Tuning a minibinder against a head-tail adaptor

The target is a head-tail adaptor from Rhodothalassium salexigens, or possibly one domain of it: MSRSADRSVRDPGRLHVRATWLKAVAEDDTAGGRALSYAPQGPLWISAEPGRASETVRAGRPCLVRPWTVRCRFTDPHPAPGDRLTAPGHVLDLRAVLDPTGRRLWLAIDAEEICAP

The starting binder is a helical protein of 73 residues: NEEAREINEVYDLIDALDENFPDKVDVQKLDSEFQKELMENAESAKKRKKVIKKFKKLVKKLLKKLKKLKAAQ

In silico complex, binder last:
């Protein structure tokens, strides 16, 4: 039985939605460095289970990070670590992508969401 | 979402093919064809509805056929 609230963002609940897969693309900028951008690849129907958000420090600033466990159908090509999935009100950064059964039907994805503090 | 539910119904049928008849059907090819047609119609929900209905019917018919053949062995 889940107990009452902590200081984290209220649990957003499970998502069962049409998302957009954004492929990470490294581009050279005019200053000779590398820039990261995101190229839309198309729709992807996902099921996502939120975890408990926790505080961390990124670039010297405190932020809340929520893990998400995502399932979607296997495709080729498919989302990879470093890519994103977007849905209304959510941007999910993909950390791991695997085919748990090896049957090339489902993908299990570990993702993170930066929540507003 | 109604579309996501309808798509999952097709995936459930394809999963049933894989579970019950993994060596009788190229399930991965069937699954990828369904997804390809959904992607080809990314801009039209009406066209995607037709794709969903087409594959639901196709997979149900295939399941019925294979179950009948298995019962005859």
């Amino acid at each position: 039985m889940s107990r009452s609230a902590d200081r984290s963002v209220r649990d957003p609940g499970r998502l069962h939605v049409r998302a957009t897969w954004l492929k990470a693309v490294a581009e050279d900028d005019t200053a000779g460095g590398r820039a990261l951008s995101y190229a839309p690849q198309g729709p992807l129907w996902i099921s996502a289970e939120p975890g408990r958000a926790s505080e961390t420090v990124r670039a010297g600033r405190p932020c809340l990070v929520r893990p998400w466990t995502v399932r979607c159908r296997f495709t080729d090509p498919h989302p990879a670590p470093g890519d994103r999935l977007t849905a209304p009100g959510h941007v999910l950064d993909l950390r791991a992508v695997l085919d748990p059964t090896g049957r090339r039907l489902w993908l299990a994805i570990d993702a993170e969401e930066i929540c507003a503090p | 979402n109604e579309e996501a539910r309808e798509i999952n119904e097709v995936y459930d049928l394809i999963d049933a093919l894989d579970e019950n008849f993994p060596d009788k059907v190229d399930v991965q090819k069937l699954d990828s064809e369904f997804q390809k047609e959904l992607m080809e119609n990314a801009e039209s929900a009406k066209k995607r509805k037709k794709v969903i209905k087409k594959f639901k019917k196709l997979v149900k018919k295939l399941l019925k056929k294979l179950k009948k053949l298995k019962a005859a062995q």

The site on the target combines strand residues, including Arg18, Trp21, Trp45 and Arg73, with loops carrying Arg14, His16, Arg103, Arg104 and Leu105. It offers plenty of positive charge alongside some hydrophobic surface. Every structure and outcome here is a model's prediction, plausible but unverified by experiment.

The first variant is Y11N/A42P. The binder's Tyr11, in helix 1, rests against the target's Arg73 and Trp106, while the backbone of Ala42, in a binder loop, hydrogen bonds to the target's Arg18. With these mutations, the target is predicted to find the binder a tighter partner. Asn11 makes a backbone hydrogen bond with Arg73, and Pro42 keeps the Arg18 bond while touching the target's Pro43. The binder's Asn8 also reaches the target's Arg14 and Leu15. A smaller side chain may let helix 1 settle, or proline may steady the loop. Both carry forward in the current lead.

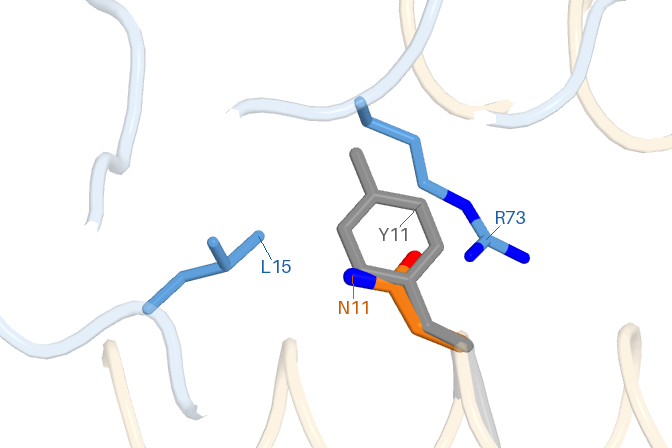
Y11N near the target's Leu15 and Arg73, with the old binder laid onto the new pose, the old side chain gray, the new one orange and target residues blue. Each close-up shows one of several predicted models, with close polar atoms joined by dashes; the description keeps to bonds found in a majority of the models.

Next is P22L/Q35E. The binder's loop residue Pro22 grazes the target's Arg103, and Gln35, in helix 2, lies against the target's Arg73 and Thr75. The predicted outcome is a large loss of affinity. The model cannot place this variant reliably, so the cause is unclear, and the lead stands.

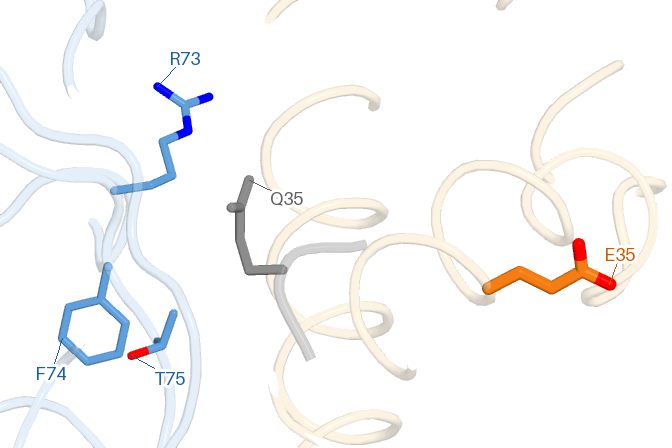
Q35E laid onto the earlier pose, beside the target's Arg73, Phe74 and Thr75.

Q28P/E43D changes Gln28 in helix 2, which brushes the target's Arg103, Arg104 and Leu105, and Glu43, a loop residue with no lasting target contact. In this variant, the modelled binding is stronger than in the current lead. The contacts are essentially unchanged and do not explain the gain. Both mutations are kept.

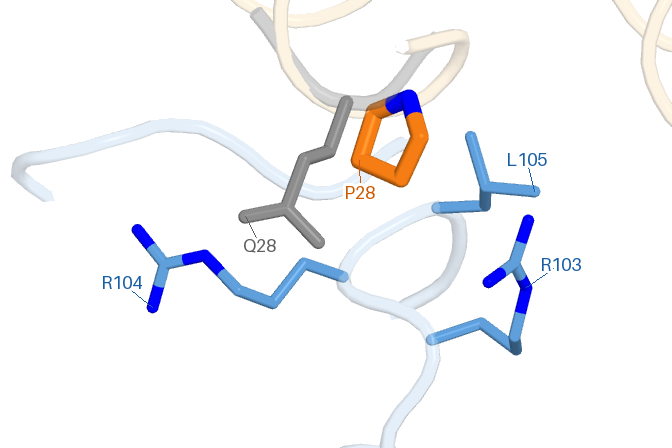
Q28P beside the target's Arg103, Arg104 and Leu105.

D31S replaces a helix 2 aspartate that forms a salt bridge with the target's Arg73 and leans on its Leu105. The target is expected to hold this binder more tightly. Ser31 hardly reaches either residue, but the binder's Pro28 now sits against the target's Arg104. Perhaps a smaller, neutral side chain lets the helix seat better, while the binder's Asp15 still pairs with Arg73. Ser31 joins the lead.

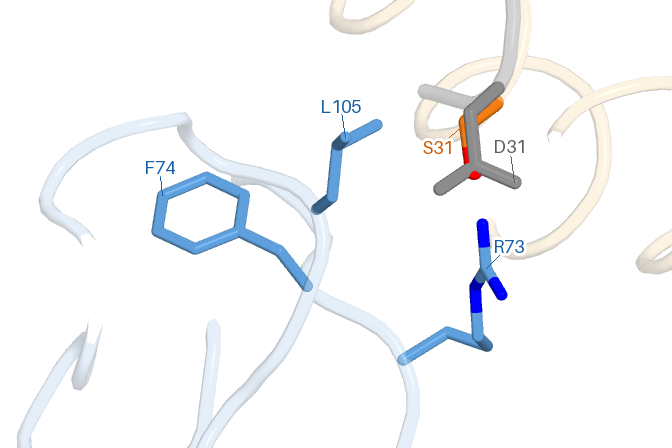
D31S beside the target's Arg73, Phe74 and Leu105.

P28A swaps out the proline now lying against the target's Arg104 and Leu105. The prediction is no real change in affinity. Ala28 retains only the Arg104 contact, suggesting that the ring is dispensable. The lead keeps Pro28.

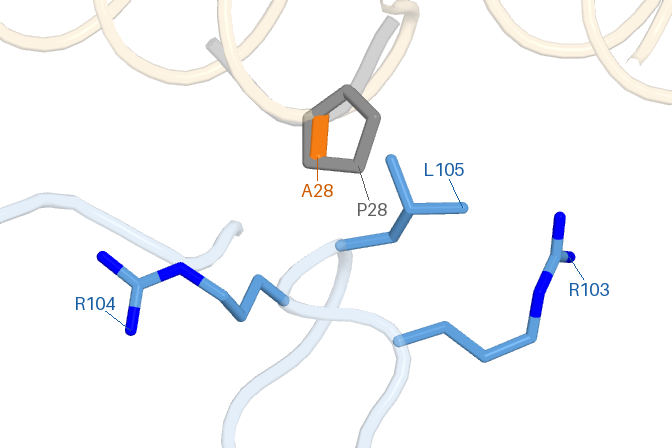
P28A beside the target's Arg103, Arg104 and Leu105.

N8D alters a helix 1 asparagine that touches the target's Arg14 and hydrogen bonds to the backbone of its Leu15. Computed binding is about as strong as in the current lead. Asp8 gives up the hydrogen bond and gains a salt bridge with Arg14, apparently an even trade. Asn8 stays.

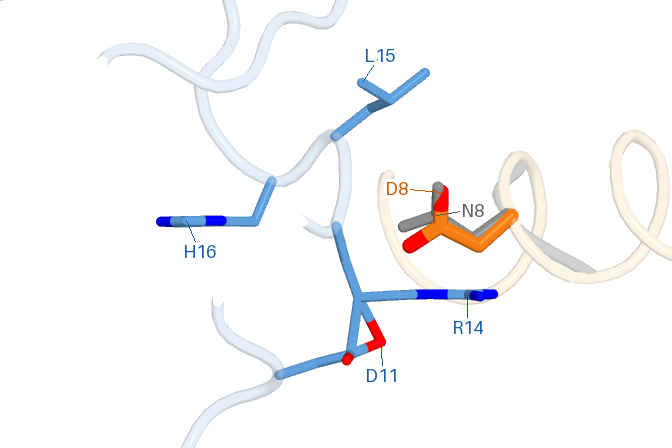
N8D among the target's Asp11, Arg14, Leu15 and His16.

I7W/N8Q enlarges both that asparagine and its neighbor Ile7, which rests on the target's Trp45. The target is predicted to find this a far looser partner. Trp7 reaches the target's Ile46 as well as Trp45, but Gln8 loses Arg14 and Leu15, and the binder's Asp12 loses its salt bridge with Arg14. The added bulk may displace helix 1. Neither mutation is kept.

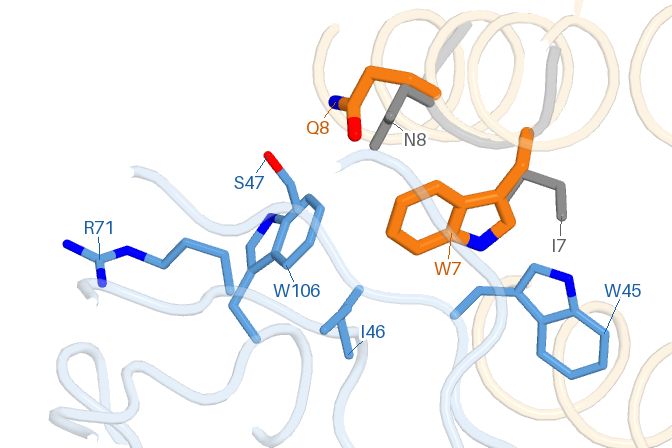
I7W/N8Q, with the old binder laid onto the new pose, near the target's Trp45, Ile46, Ser47, Arg71 and Trp106.

S31K puts lysine where the binder's serine skims the target's Arg73 and Leu105. The predicted result is a steep drop in affinity, with no dependable pose. A long, positive side chain beside Arg73 plausibly brings both crowding and repulsion. Ser31 remains.

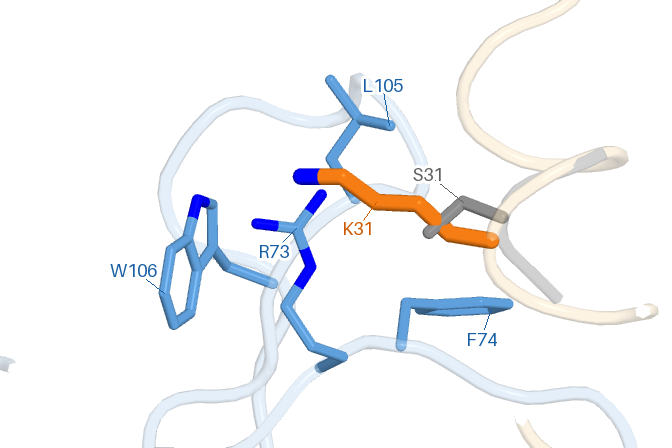
S31K laid onto the earlier pose, near the target's Arg73, Phe74, Leu105 and Trp106.

D12F/Q35E replaces Asp12, the helix 1 partner of the target's Arg14, and Gln35, which lies against the target's Arg73. Modelled binding is weaker than in the current lead, so the pair is dropped. Phe12 finds no stable contact, and Glu35 touches Arg73 without forming a salt bridge. Glu35 has now appeared in two setbacks, though never alone.

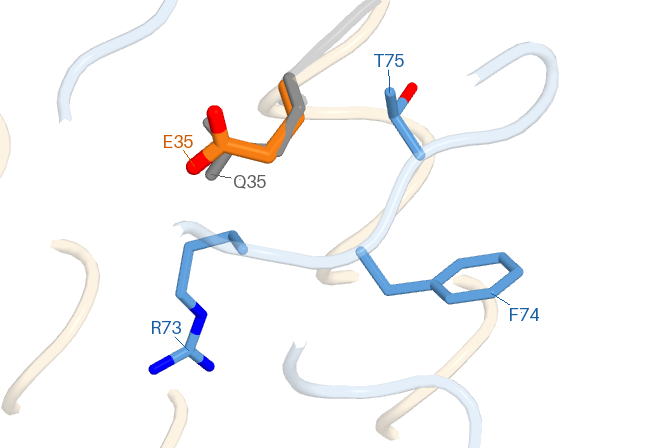
Q35E beside the target's Arg73, Phe74 and Thr75.

D18E lengthens the helix 1 acid that pairs with the target's Arg103. The target is expected to hold this binder about as well as before. Glu18 preserves the salt bridge and adds contact with the target's Leu105, so either acid seems to serve. The lead retains Asp18.

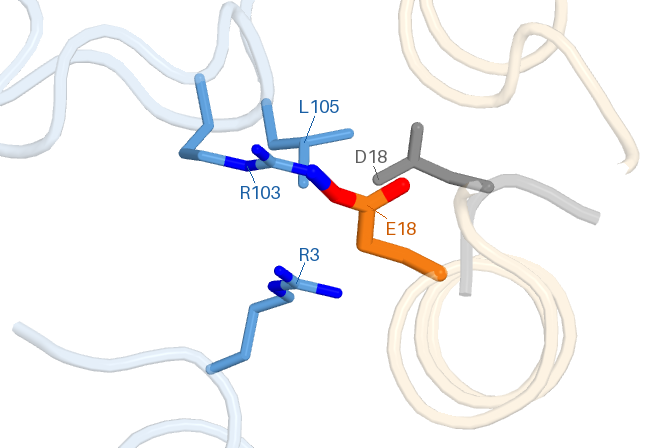
D18E near the target's Arg3, Arg103 and Leu105.

E3L/A4L changes the start of helix 1, where Glu3 lies on the target's Trp45 and Ala4 on its His16. The model predicts a large loss of affinity. Leu3 still touches Trp45, and Leu4 spreads across the target's His16, Val17 and Trp45. The extra contact does not explain the loss, though leucine may be too bulky for alanine's place. The lead is unchanged.

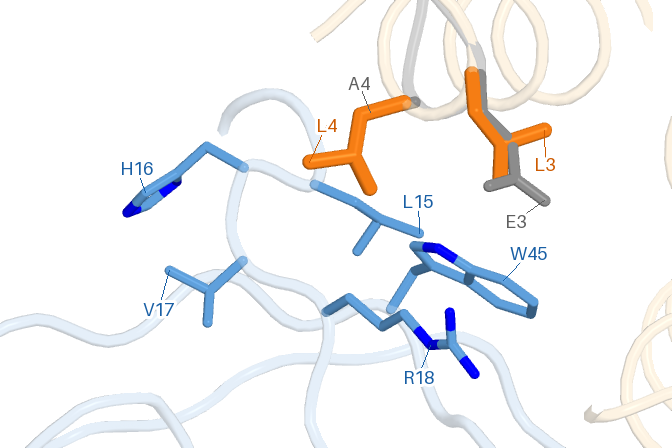
E3L/A4L beside the target's Leu15, His16, Val17, Arg18 and Trp45.

N8A/N11Y replaces two binder asparagines, Asn8 at the target's Arg14 and Leu15, and Asn11 at its Arg73. Computed binding is weaker than in the current lead. Ala8 loses the backbone hydrogen bond and only grazes Arg14, while the restored Tyr11 touches Arg73. Losing the polar anchor, regaining bulk, or both could be responsible. Both asparagines stay.

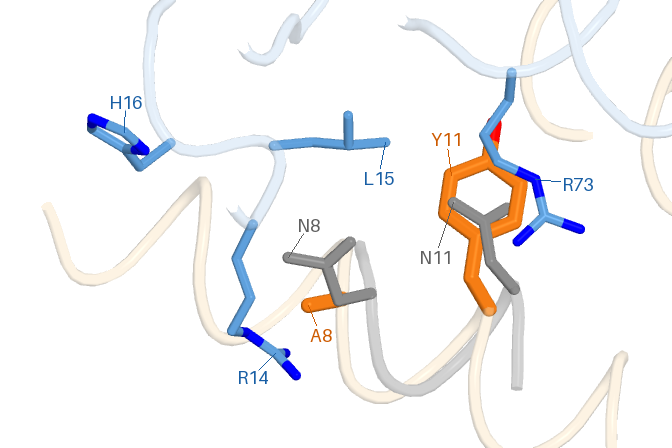
N8A/N11Y near the target's Arg14, Leu15, His16 and Arg73.

D12W puts tryptophan in place of the binder aspartate paired with the target's Arg14. The target is predicted to find this an equally good partner. Trp12 lies against the target's Arg7 and Arg14, and its broad ring may make up for the lost salt bridge, as Phe12 showed no sign of doing. Asp12 is retained.

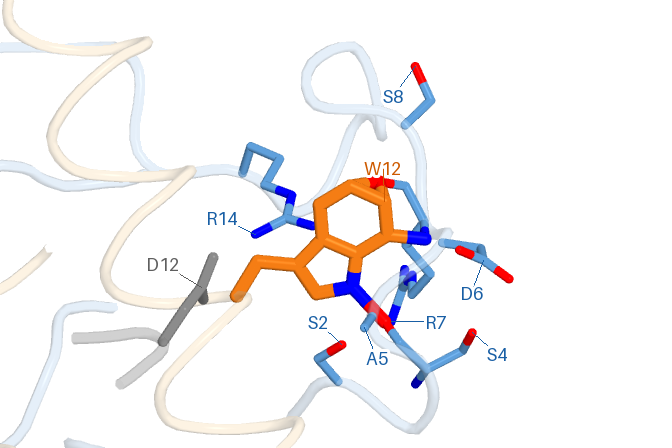
D12W near the target's Ser2, Ser4, Ala5, Asp6, Arg7, Ser8 and Arg14.

E3Y/R48I changes Glu3, on the target's Trp45, and Arg48, in helix 3, whose positive charge sits close to the target's Arg18. The predicted outcome is a severe loss of affinity, and the pair is discarded. Removing a like charge sounds helpful, but no trustworthy pose emerges to show what either mutation does.

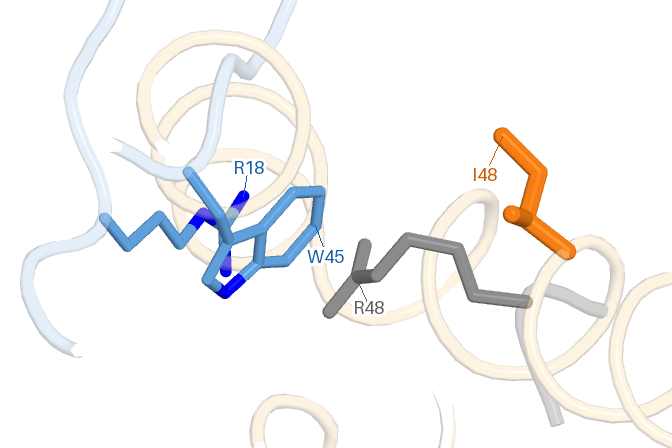
R48I laid onto the earlier pose, near the target's Arg18 and Trp45.

N11E/D15N shifts a negative charge along helix 1, where Asn11 touches the target's Arg73 and Asp15 forms a salt bridge with it. Modelled binding is much weaker than in the current lead. Glu11 takes over the salt bridge and touches the target's Leu15, while Asn15 makes a hydrogen bond to Arg73. The charge's placement seems to matter, and the lead holds.

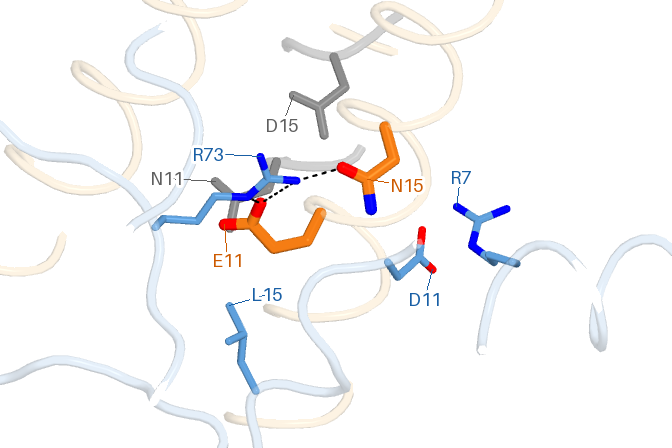
N11E/D15N near the target's Arg7, Asp11, Leu15 and Arg73.

N11D/P42E replaces the binder's Asn11, at the target's Arg73, and Pro42, whose backbone bonds to the target's Arg18. The target is expected to find this a far looser partner. Both acids form salt bridges with those arginines, but Pro42's backbone bond disappears, and the binder's Asn8 and Asp12 lose their hold on the target's Arg14 loop. The new pairings may pull the binder out of position. Neither is adopted.

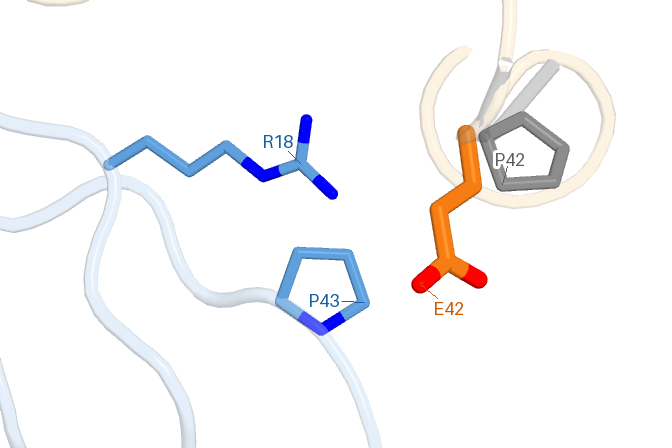
P42E, with the old binder laid onto the new pose, beside the target's Arg18 and Pro43.

The best design overall is Y11N/Q28P/D31S/A42P/E43D, with a confidently modelled interface and far stronger predicted binding than the start: NEEAREINEVNDLIDALDENFPDKVDVPKLSSEFQKELMENPDSAKKRKKVIKKFKKLVKKLLKKLKKLKAAQ

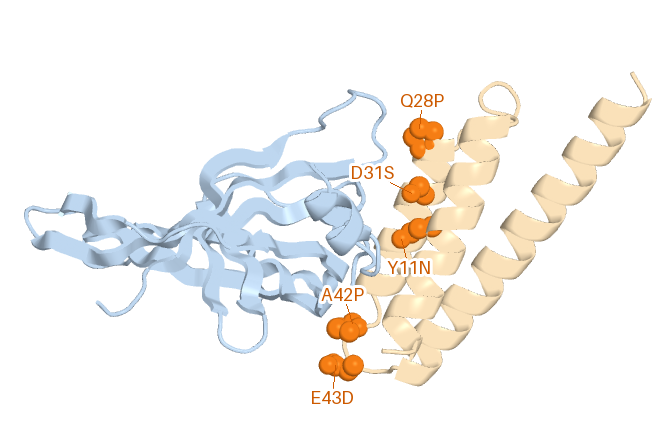
The final complex, with the target pale blue, the binder pale orange and side chains that differ from the start as orange spheres.

The predictions favor a binder with well-placed charges and modest side chains. Helix 1 carries much of the interface: Glu3 and Ile7 on the target's Trp45, little Ala4 on His16, asparagine or aspartate at position 8 by Arg14, and neutral Asn11 with acidic Asp15 at Arg73. Position 12 accepts aspartate or tryptophan, and position 18 either acid facing the target's Arg103.

In helix 2, the model favors proline or alanine at 28, small, neutral serine at 31 and glutamine at 35. The binder's Leu38 covers the target's Trp45, Met39 lies against the target's Trp21 and Leu44, and Pro42 offers a backbone bond to the target's Arg18, though none was tested alone.

The clearest thing to avoid is lysine at 31. Paired mutations also caution against extra bulk at positions 3, 4, 7 and 8, and against acids at 11, 35 and 42. Even on this arginine-rich surface, an added salt bridge is no guarantee of better predicted binding.